# Reading a minibinder's interface with SoxZ

The starting design is an 88-residue minibinder whose strands and loops lie against a largely hydrophobic set of target strands. That target is a sulphur oxidation protein SoxZ domain-containing protein from Hyphomicrobiales.

Target sequence: MTAALTGRPRLRLPATAQAGEVVEIRTLVDHPMETGLRKGDDGQPVPRDMLARLIVRANGAVVFAAEFRNATSANPYLVFFLTIERTTELAFTWLHEDGRSLTAAACIVVA

Starting binder: MSLKDEIKKYLKEVLPEYFPNPKVYVAFDEEYKKGSIQFFDAEKDEKGEIESLFMQYDVKDGKVSEVHEGSKDIPKKLVEEFKKKFLN

Co-folded model of the target and the binder:
């Protein structure tokens, strides 16, 4: 039985852009990011539970990727920039080390 | 000049040592006290895919308190010199 992946993706990005505009895209995912090195209240290690990577696709093409490390704090917060030339369908995938994923989608419309 | 602007200026000065056509974006979020740095070689975007490199920094008391590598291919010397310049 596969446990559901915990976490809640949140995005901040403009709904519209001009062609050629560089937009700022902010991402946050509620996730504990347990390294397996922290000890709980009972003195036993809290099990490892880490997202490994964020991958972002724009109209199907990868436009941004970031890797998470043990030093990555809980609730990872990432900001990246993208030049918008046309109406863009964005797909966000947070990959867990165990192969599960969290996803989010957004659209930026070129006026 | 803000810390974000100082960091961006520094990176614009040093990145040409590592990449022939570097581009860098820096954003800072006041609520989370986190800076995000995205940089890449503009010539490697010729196929419509951008392979960018990513770092973050935390700010405490107006100074960089931690630096986090978000990409595995960041030149090690670049990261170490950045830390020497800004990390407290």
């Amino acid at each position: 039985m596969t446990a559901a992946l915990t976490g809640r993706p949140r995005l901040r990005l403009p709904a519209t852009a001009q062609a050629g505009e560089v937009v700022e895209i902010r991402t946050l995912v509620d996730h504990p990011m347990e390294t397996g090195l922290r000890k709980g209240d009972d003195g036993q290690p809290v099990p490892r539970d880490m997202l490994a990577r964020l991958i972002v696709r724009a109209n199907g093409a990868v436009v941004f990727a970031a890797e998470f490390r043990n030093a990555t704090s809980a609730n990872p917060y990432l900001v990246f920039f993208l030049t918008i030339e046309r109406t863009t369908e964005l797909a966000f995938t947070w990959l867990h080390e165990d192969g599960r994923s969290l996803t989010a989608a957004a659209c930026i419309v070129v006026a | 000049m803000s810390l974000k602007d100082e960091i961006k200026k520094y990176l614009k000065e040093v990145l040409p040592e590592y990449f022939p056509n570097p581009k860098v974006y820096v954003a800072f979020d006041e609520e989370y006290k986190k800076g995000s740095i995205q940089f890449f070689d503009a010539e490697k975007d010729e196929k419509g895919e951008i392979e960018s490199l990513f770092m973050q920094y935390d700010v405490k008391d107006g100074k960089v308190s931690e630096v986090h590598e978000g990409s595995k291919d960041i030149p090690k010397k670049l990261v170490e010199e950045f830390k020497k310049k800004f990390l407290n």

The binder's Gln56, Ser36 and Gln38 hydrogen-bond to the backbone of target Tyr77, Val79 and Phe81, respectively, while Tyr25, Ala27 and Phe54 cover nonpolar side chains. Residues belong to the binder unless marked as the target's.

Every structure and change in binding here comes from a computational assessment of predicted interfaces, not from measurement. Each variant is compared with its parent, the best design so far.

## The strands and their flanking loops

Do Tyr25→Met and Gln38→Lys undermine what the parent does well? Yes, predicted binding suffers. Tyr25 lies against target Val22 and Phe81, while Gln38 touches target Phe80 beside its backbone bond. The variant cannot be placed reliably, so neither mutation can be singled out.

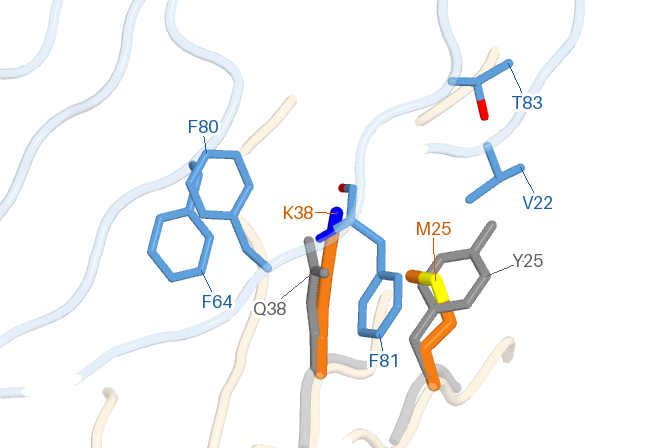
Gln38→Lys and Tyr25→Met on the parent's pose near target Val22, Phe80 and Phe81, with old side chains gray, new ones orange and target residues blue. In every panel, a dashed line is a polar contact in that particular model; the description keeps to bonds found in a majority of the models.

Do Gln38→Tyr and Ser71→Trp strengthen the binder's hold? No, modelled binding weakens. Bulky rings replace a hydrogen-bonding amide and a loop serine that grazes target Arg69, and where they would settle is uncertain.

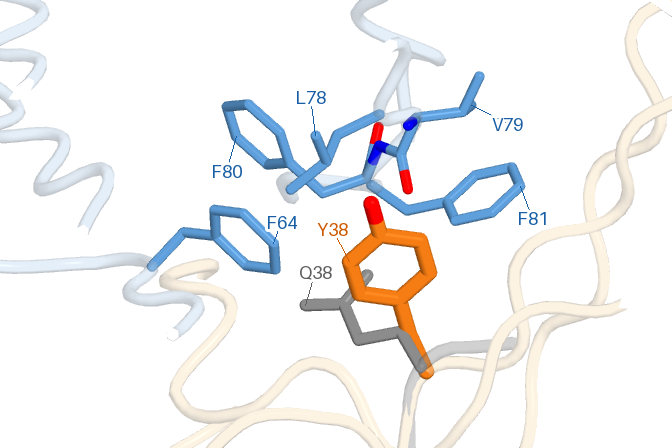
Gln38→Tyr, laid onto the parent's pose near target Phe64, Phe80 and Phe81.

Is Ile50→Glu likely to harm binding? Yes, it is predicted to. This loop isoleucine only brushes target Val62 and Val63. A charge may suit those nonpolar neighbours poorly, though there is no dependable structure to confirm it.

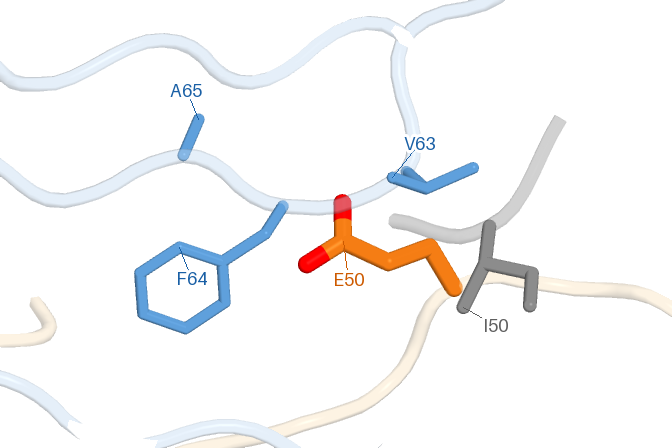
Ile50→Glu beside target Val63, Phe64 and Ala65.

Which way, if any, would Tyr25→Val and Gln38→Leu move binding? Downward, in the model. The new arrangement is unresolved, but valine has less reach toward target Val22 and Phe81, and leucine's side chain cannot make glutamine's hydrogen bond.

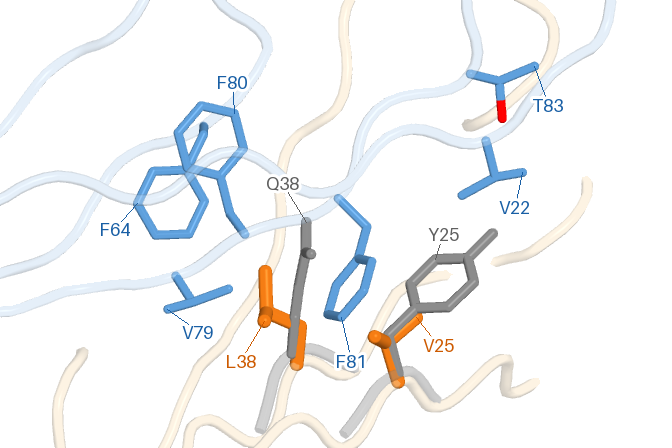
Gln38→Leu and Tyr25→Val on the parent's pose, with target Val22, Phe80 and Phe81.

After Asp29→Ile and Gly70→Lys, how well does the binder bind? Less well than before, by prediction. Asp29 forms a salt bridge with target Arg26 and a hydrogen bond to target Tyr77, while Gly70 bonds backbone to backbone with target Glu67. Losing the carboxylate may matter, but the variant's contacts are uncertain.

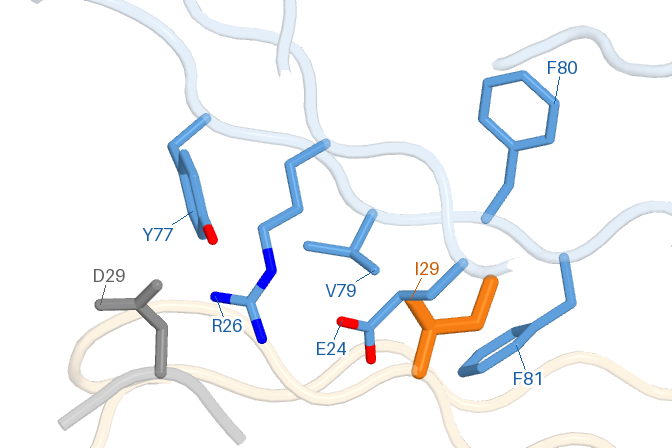
Asp29→Ile, overlaid on the parent's pose near target Arg26 and Tyr77.

Do Tyr25→Phe and Phe54→Leu undercut the parent's grip? Yes, the computed grip is weaker. One removes a hydroxyl, and the other removes the ring resting on target Phe64, Ala66 and Leu78. Without a trustworthy placement, either could be responsible.

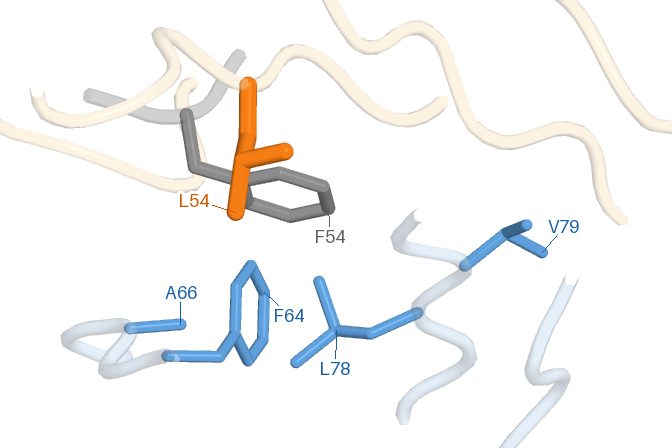
Phe54→Leu among target Phe64, Ala66 and Leu78.

Do Tyr32→Arg and Gly70→Phe strengthen binding? Yes, predicted binding is far stronger, and both are carried forward. Arg32 leans on target Tyr77, as tyrosine did. Phe70 keeps the backbone bond to target Glu67 and adds a ring against target Ala66, Phe68 and Leu78.

Nearby, Phe54 exchanges target Ala66 for Val79, and His68 leaves target Ala71. Covering nonpolar surface that glycine cannot reach plausibly explains the gain, although this pair does not separate the mutations.

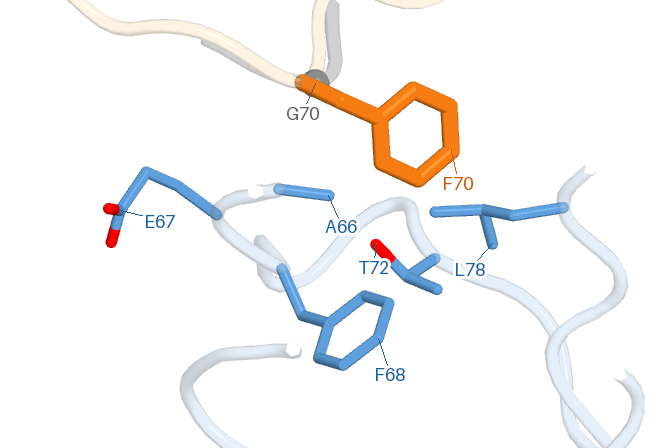
Gly70→Phe beside target Ala66, Glu67, Phe68 and Leu78.

Is Ala27→Asp likely to be harmful? Yes, the predicted harm is large. On the first strand, alanine touches target Phe81. Aspartate touches target Val79 too, but sits close to target Glu24, so charge repulsion probably outweighs the added contact.

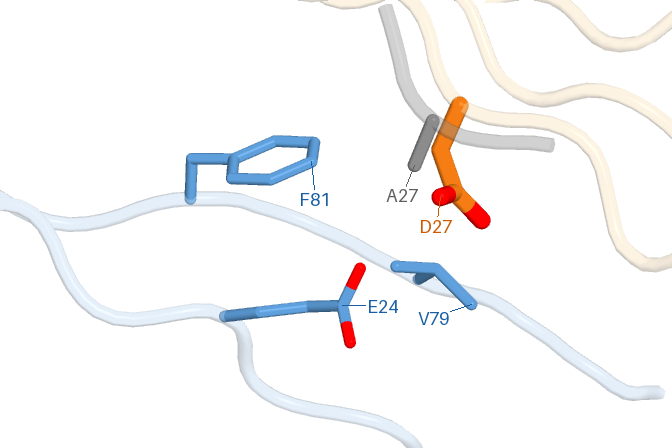
Ala27→Asp with target Glu24, Val79 and Phe81.

In what direction, if any, would Phe70→Asp move binding? Steeply downward, the model says, and no convincing placement emerges. A carboxylate replaces the ring lying on target Ala66, Phe68 and Leu78. This single mutation supports the idea that the patch favors a hydrophobic partner.

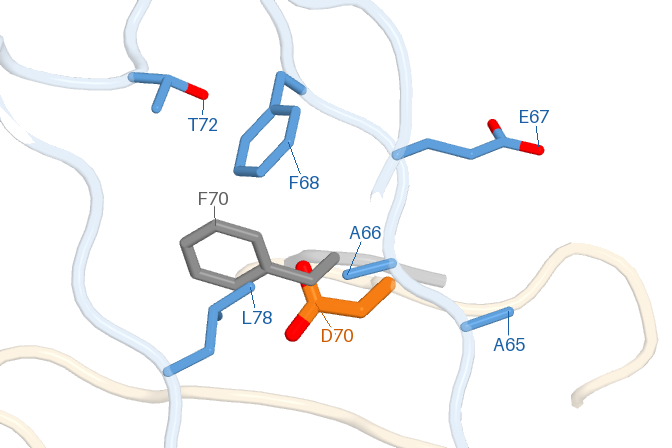
Phe70→Asp near target Ala66, Phe68 and Leu78.

## Around the target's Val62 to Arg69 stretch

After Glu51→Ile and His68→Ser, how well does the binder hold on? Better than before, by prediction, and both mutations join the parent. Glu51 touches target Val62 and Ala65, whereas Ile51 touches only the valine. Position 68 has no lasting contact either way. Isoleucine may suit this nonpolar spot, but the contacts alone do not explain the gain.

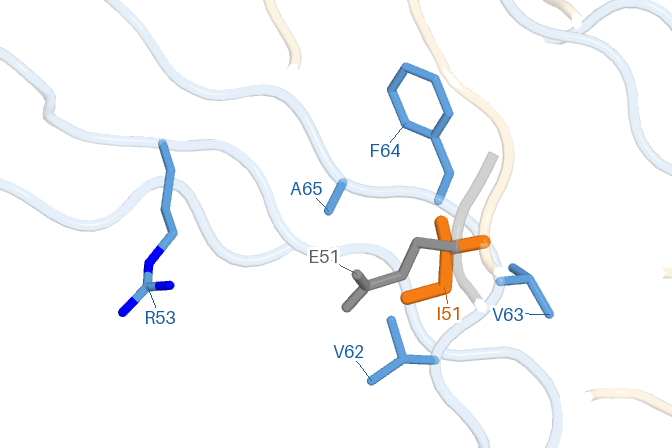
Glu51→Ile beside target Val62 and Ala65.

Does Glu69→Asp undermine the parent? Yes, computed binding declines. A hydrogen bond with target Arg69, made through backbone, gives way to a salt bridge, and Phe70 loses touch with target Leu78. The new charge pair apparently does not repay those losses.

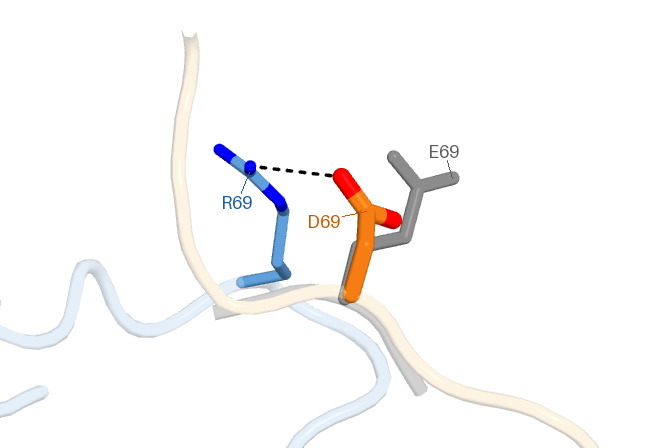
Glu69→Asp next to target Arg69.

Do Tyr25→Lys and Phe70→Met tighten the hold? No, it is predicted to be far weaker. Lys25 still meets target Val22 and Phe81, and Met70 retains its predecessor's contacts except target Ala66. Asp29 also regains its salt bridge to target Arg26, and Gln38 reaches target Phe64. Flexible chains may cover these surfaces less well than rings, even with similar neighbours.

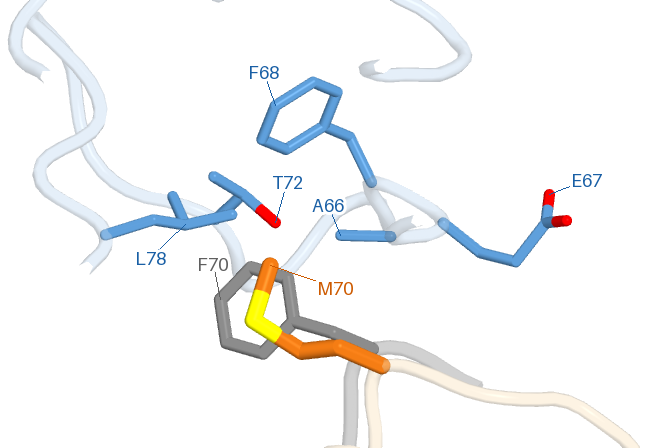
Phe70→Met with target Ala66, Phe68 and Leu78.

Are Arg32→Leu and Phe70→Thr likely to hurt? Yes, severely, in the model. Leu32 adds target Leu28 to its contact with target Tyr77, and Lys34 gains a hydrogen bond to target Ser73. However, Thr70 gives up target Ala66 and Phe68, and Glu69 loses its bond to target Arg69. The missing ring is the likelier cause, though it is not isolated.

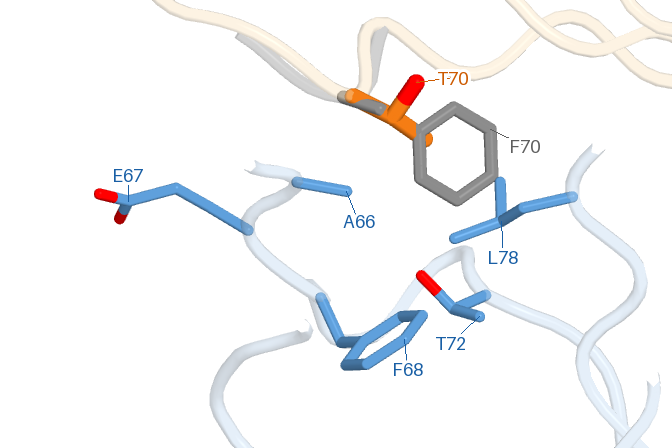
Phe70→Thr near target Ala66, Phe68 and Leu78.

Which way, if any, would Asp45→Tyr move binding? Upward, by prediction, so it is kept. On the second helix, aspartate makes no consistent contact, while tyrosine hydrogen-bonds to the backbone of target Val63, presumably thanks to its length. Ser36 also recovers its bond to target Val79, and Ile51 reaches target Ala65.

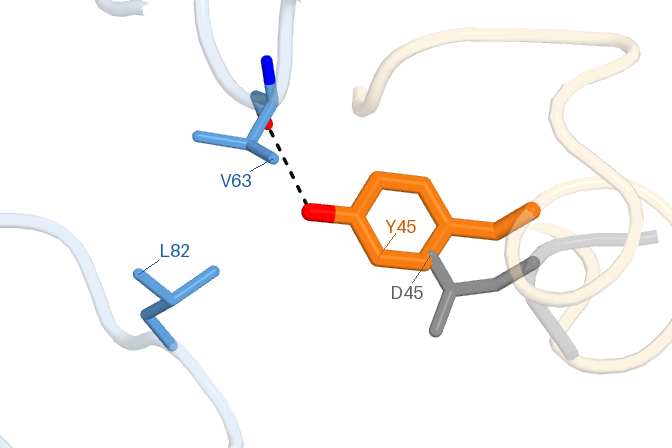
Asp45→Tyr beside target Val63 and Leu82.

## Across the binder's sheet

After Asp29→Arg and Glu69→Lys, how well does the binder bind? Far less well, the model predicts. The parent's residues hydrogen-bond with target Tyr77 and Arg69, respectively. Positive replacements might be repelled by target Arg26 and Arg69, but the variant's position is too uncertain to tell.

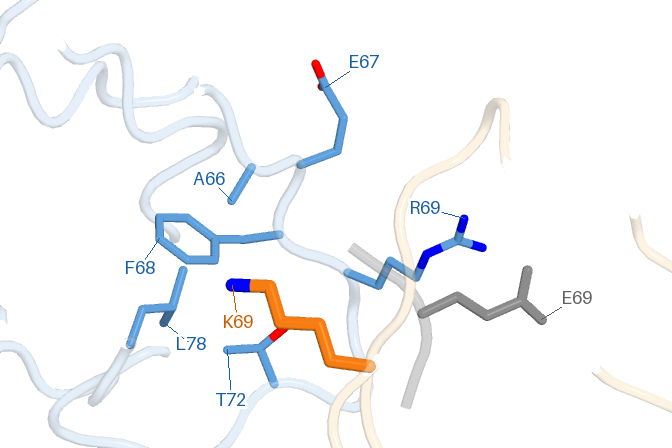
Glu69→Lys, laid onto the parent's pose near target Glu67 and Arg69.

Does Tyr25→Asp undermine what the parent does well? Yes, predicted binding falls sharply. Tyrosine spans target Val22 and Phe81, while aspartate reaches only the latter. Lost coverage and a charge against nonpolar surface probably both contribute.

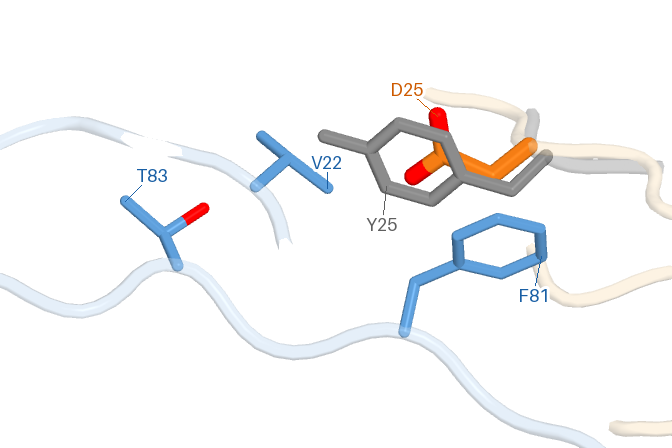
Tyr25→Asp with target Val22, Phe81 and Thr83.

Do Ser36→Leu and Glu69→Trp strengthen the hold? No, modelled binding is much weaker. Leu36 touches target Tyr77 and Val79 but forfeits serine's backbone bond, and Ala27 slips off that valine. Trp69 keeps the bond to target Arg69 and also rests against it, Asp29 pairs with target Arg26, and Gln38 settles against target Phe81. These additions may fail to offset the lost hydrogen bond, though either mutation could be at fault.

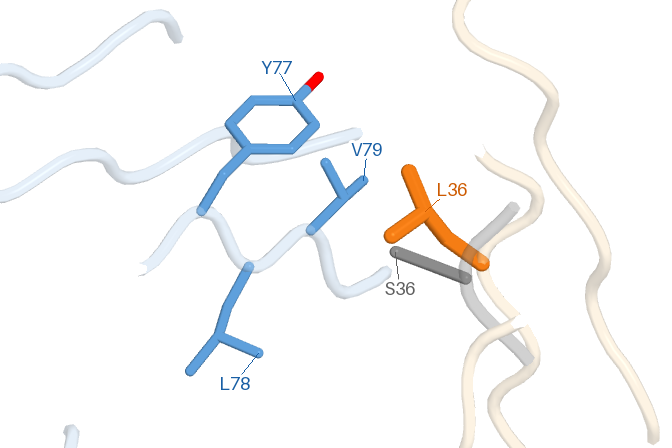
Ser36→Leu beside target Tyr77, Leu78 and Val79.

## The whole interface

The best design carries Tyr32→Arg, Asp45→Tyr, Glu51→Ile, His68→Ser and Gly70→Phe. It is predicted to bind far better than the start, with a confidently modelled interface.

Final binder: MSLKDEIKKYLKEVLPEYFPNPKVYVAFDEERKKGSIQFFDAEKYEKGEIISLFMQYDVKDGKVSEVSEFSKDIPKKLVEEFKKKFLN

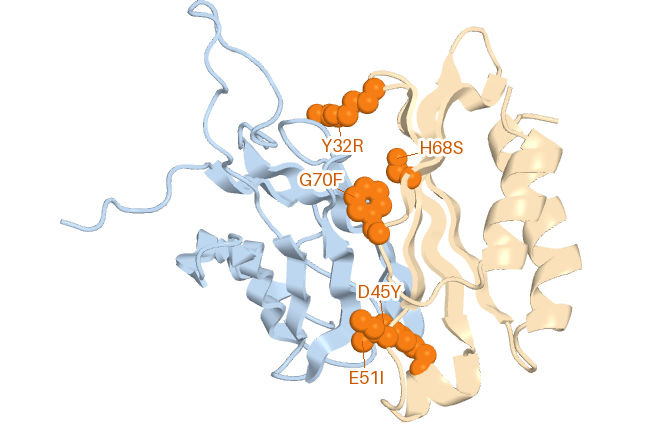
The final complex, with the target pale blue, the binder pale orange and side chains that differ from the start as orange spheres.

What does this target want from a binder? The predictions favor aromatic rings over its nonpolar patches: Phe70 on target Ala66, Phe68 and Leu78, Tyr25 on target Val22 and Phe81, and Phe54 on target Phe64, Leu78 and Val79. Small, uncharged Ala27 and hydrophobic Ile51 extend that cover.

They also favor polar side chains that reach the target's backbone, namely Ser36, Gln38, Gln56 and Tyr45, with Asp29 and Arg32 beside target Tyr77. The evidence is most direct at positions 25, 27, 45, 50, 69 and 70, each mutated alone.

The predictions argue against acids at 25, 27, 50 or 70, against shortening Glu69 and, more tentatively, against trading hydrogen bonds to the target's backbone for hydrophobic bulk.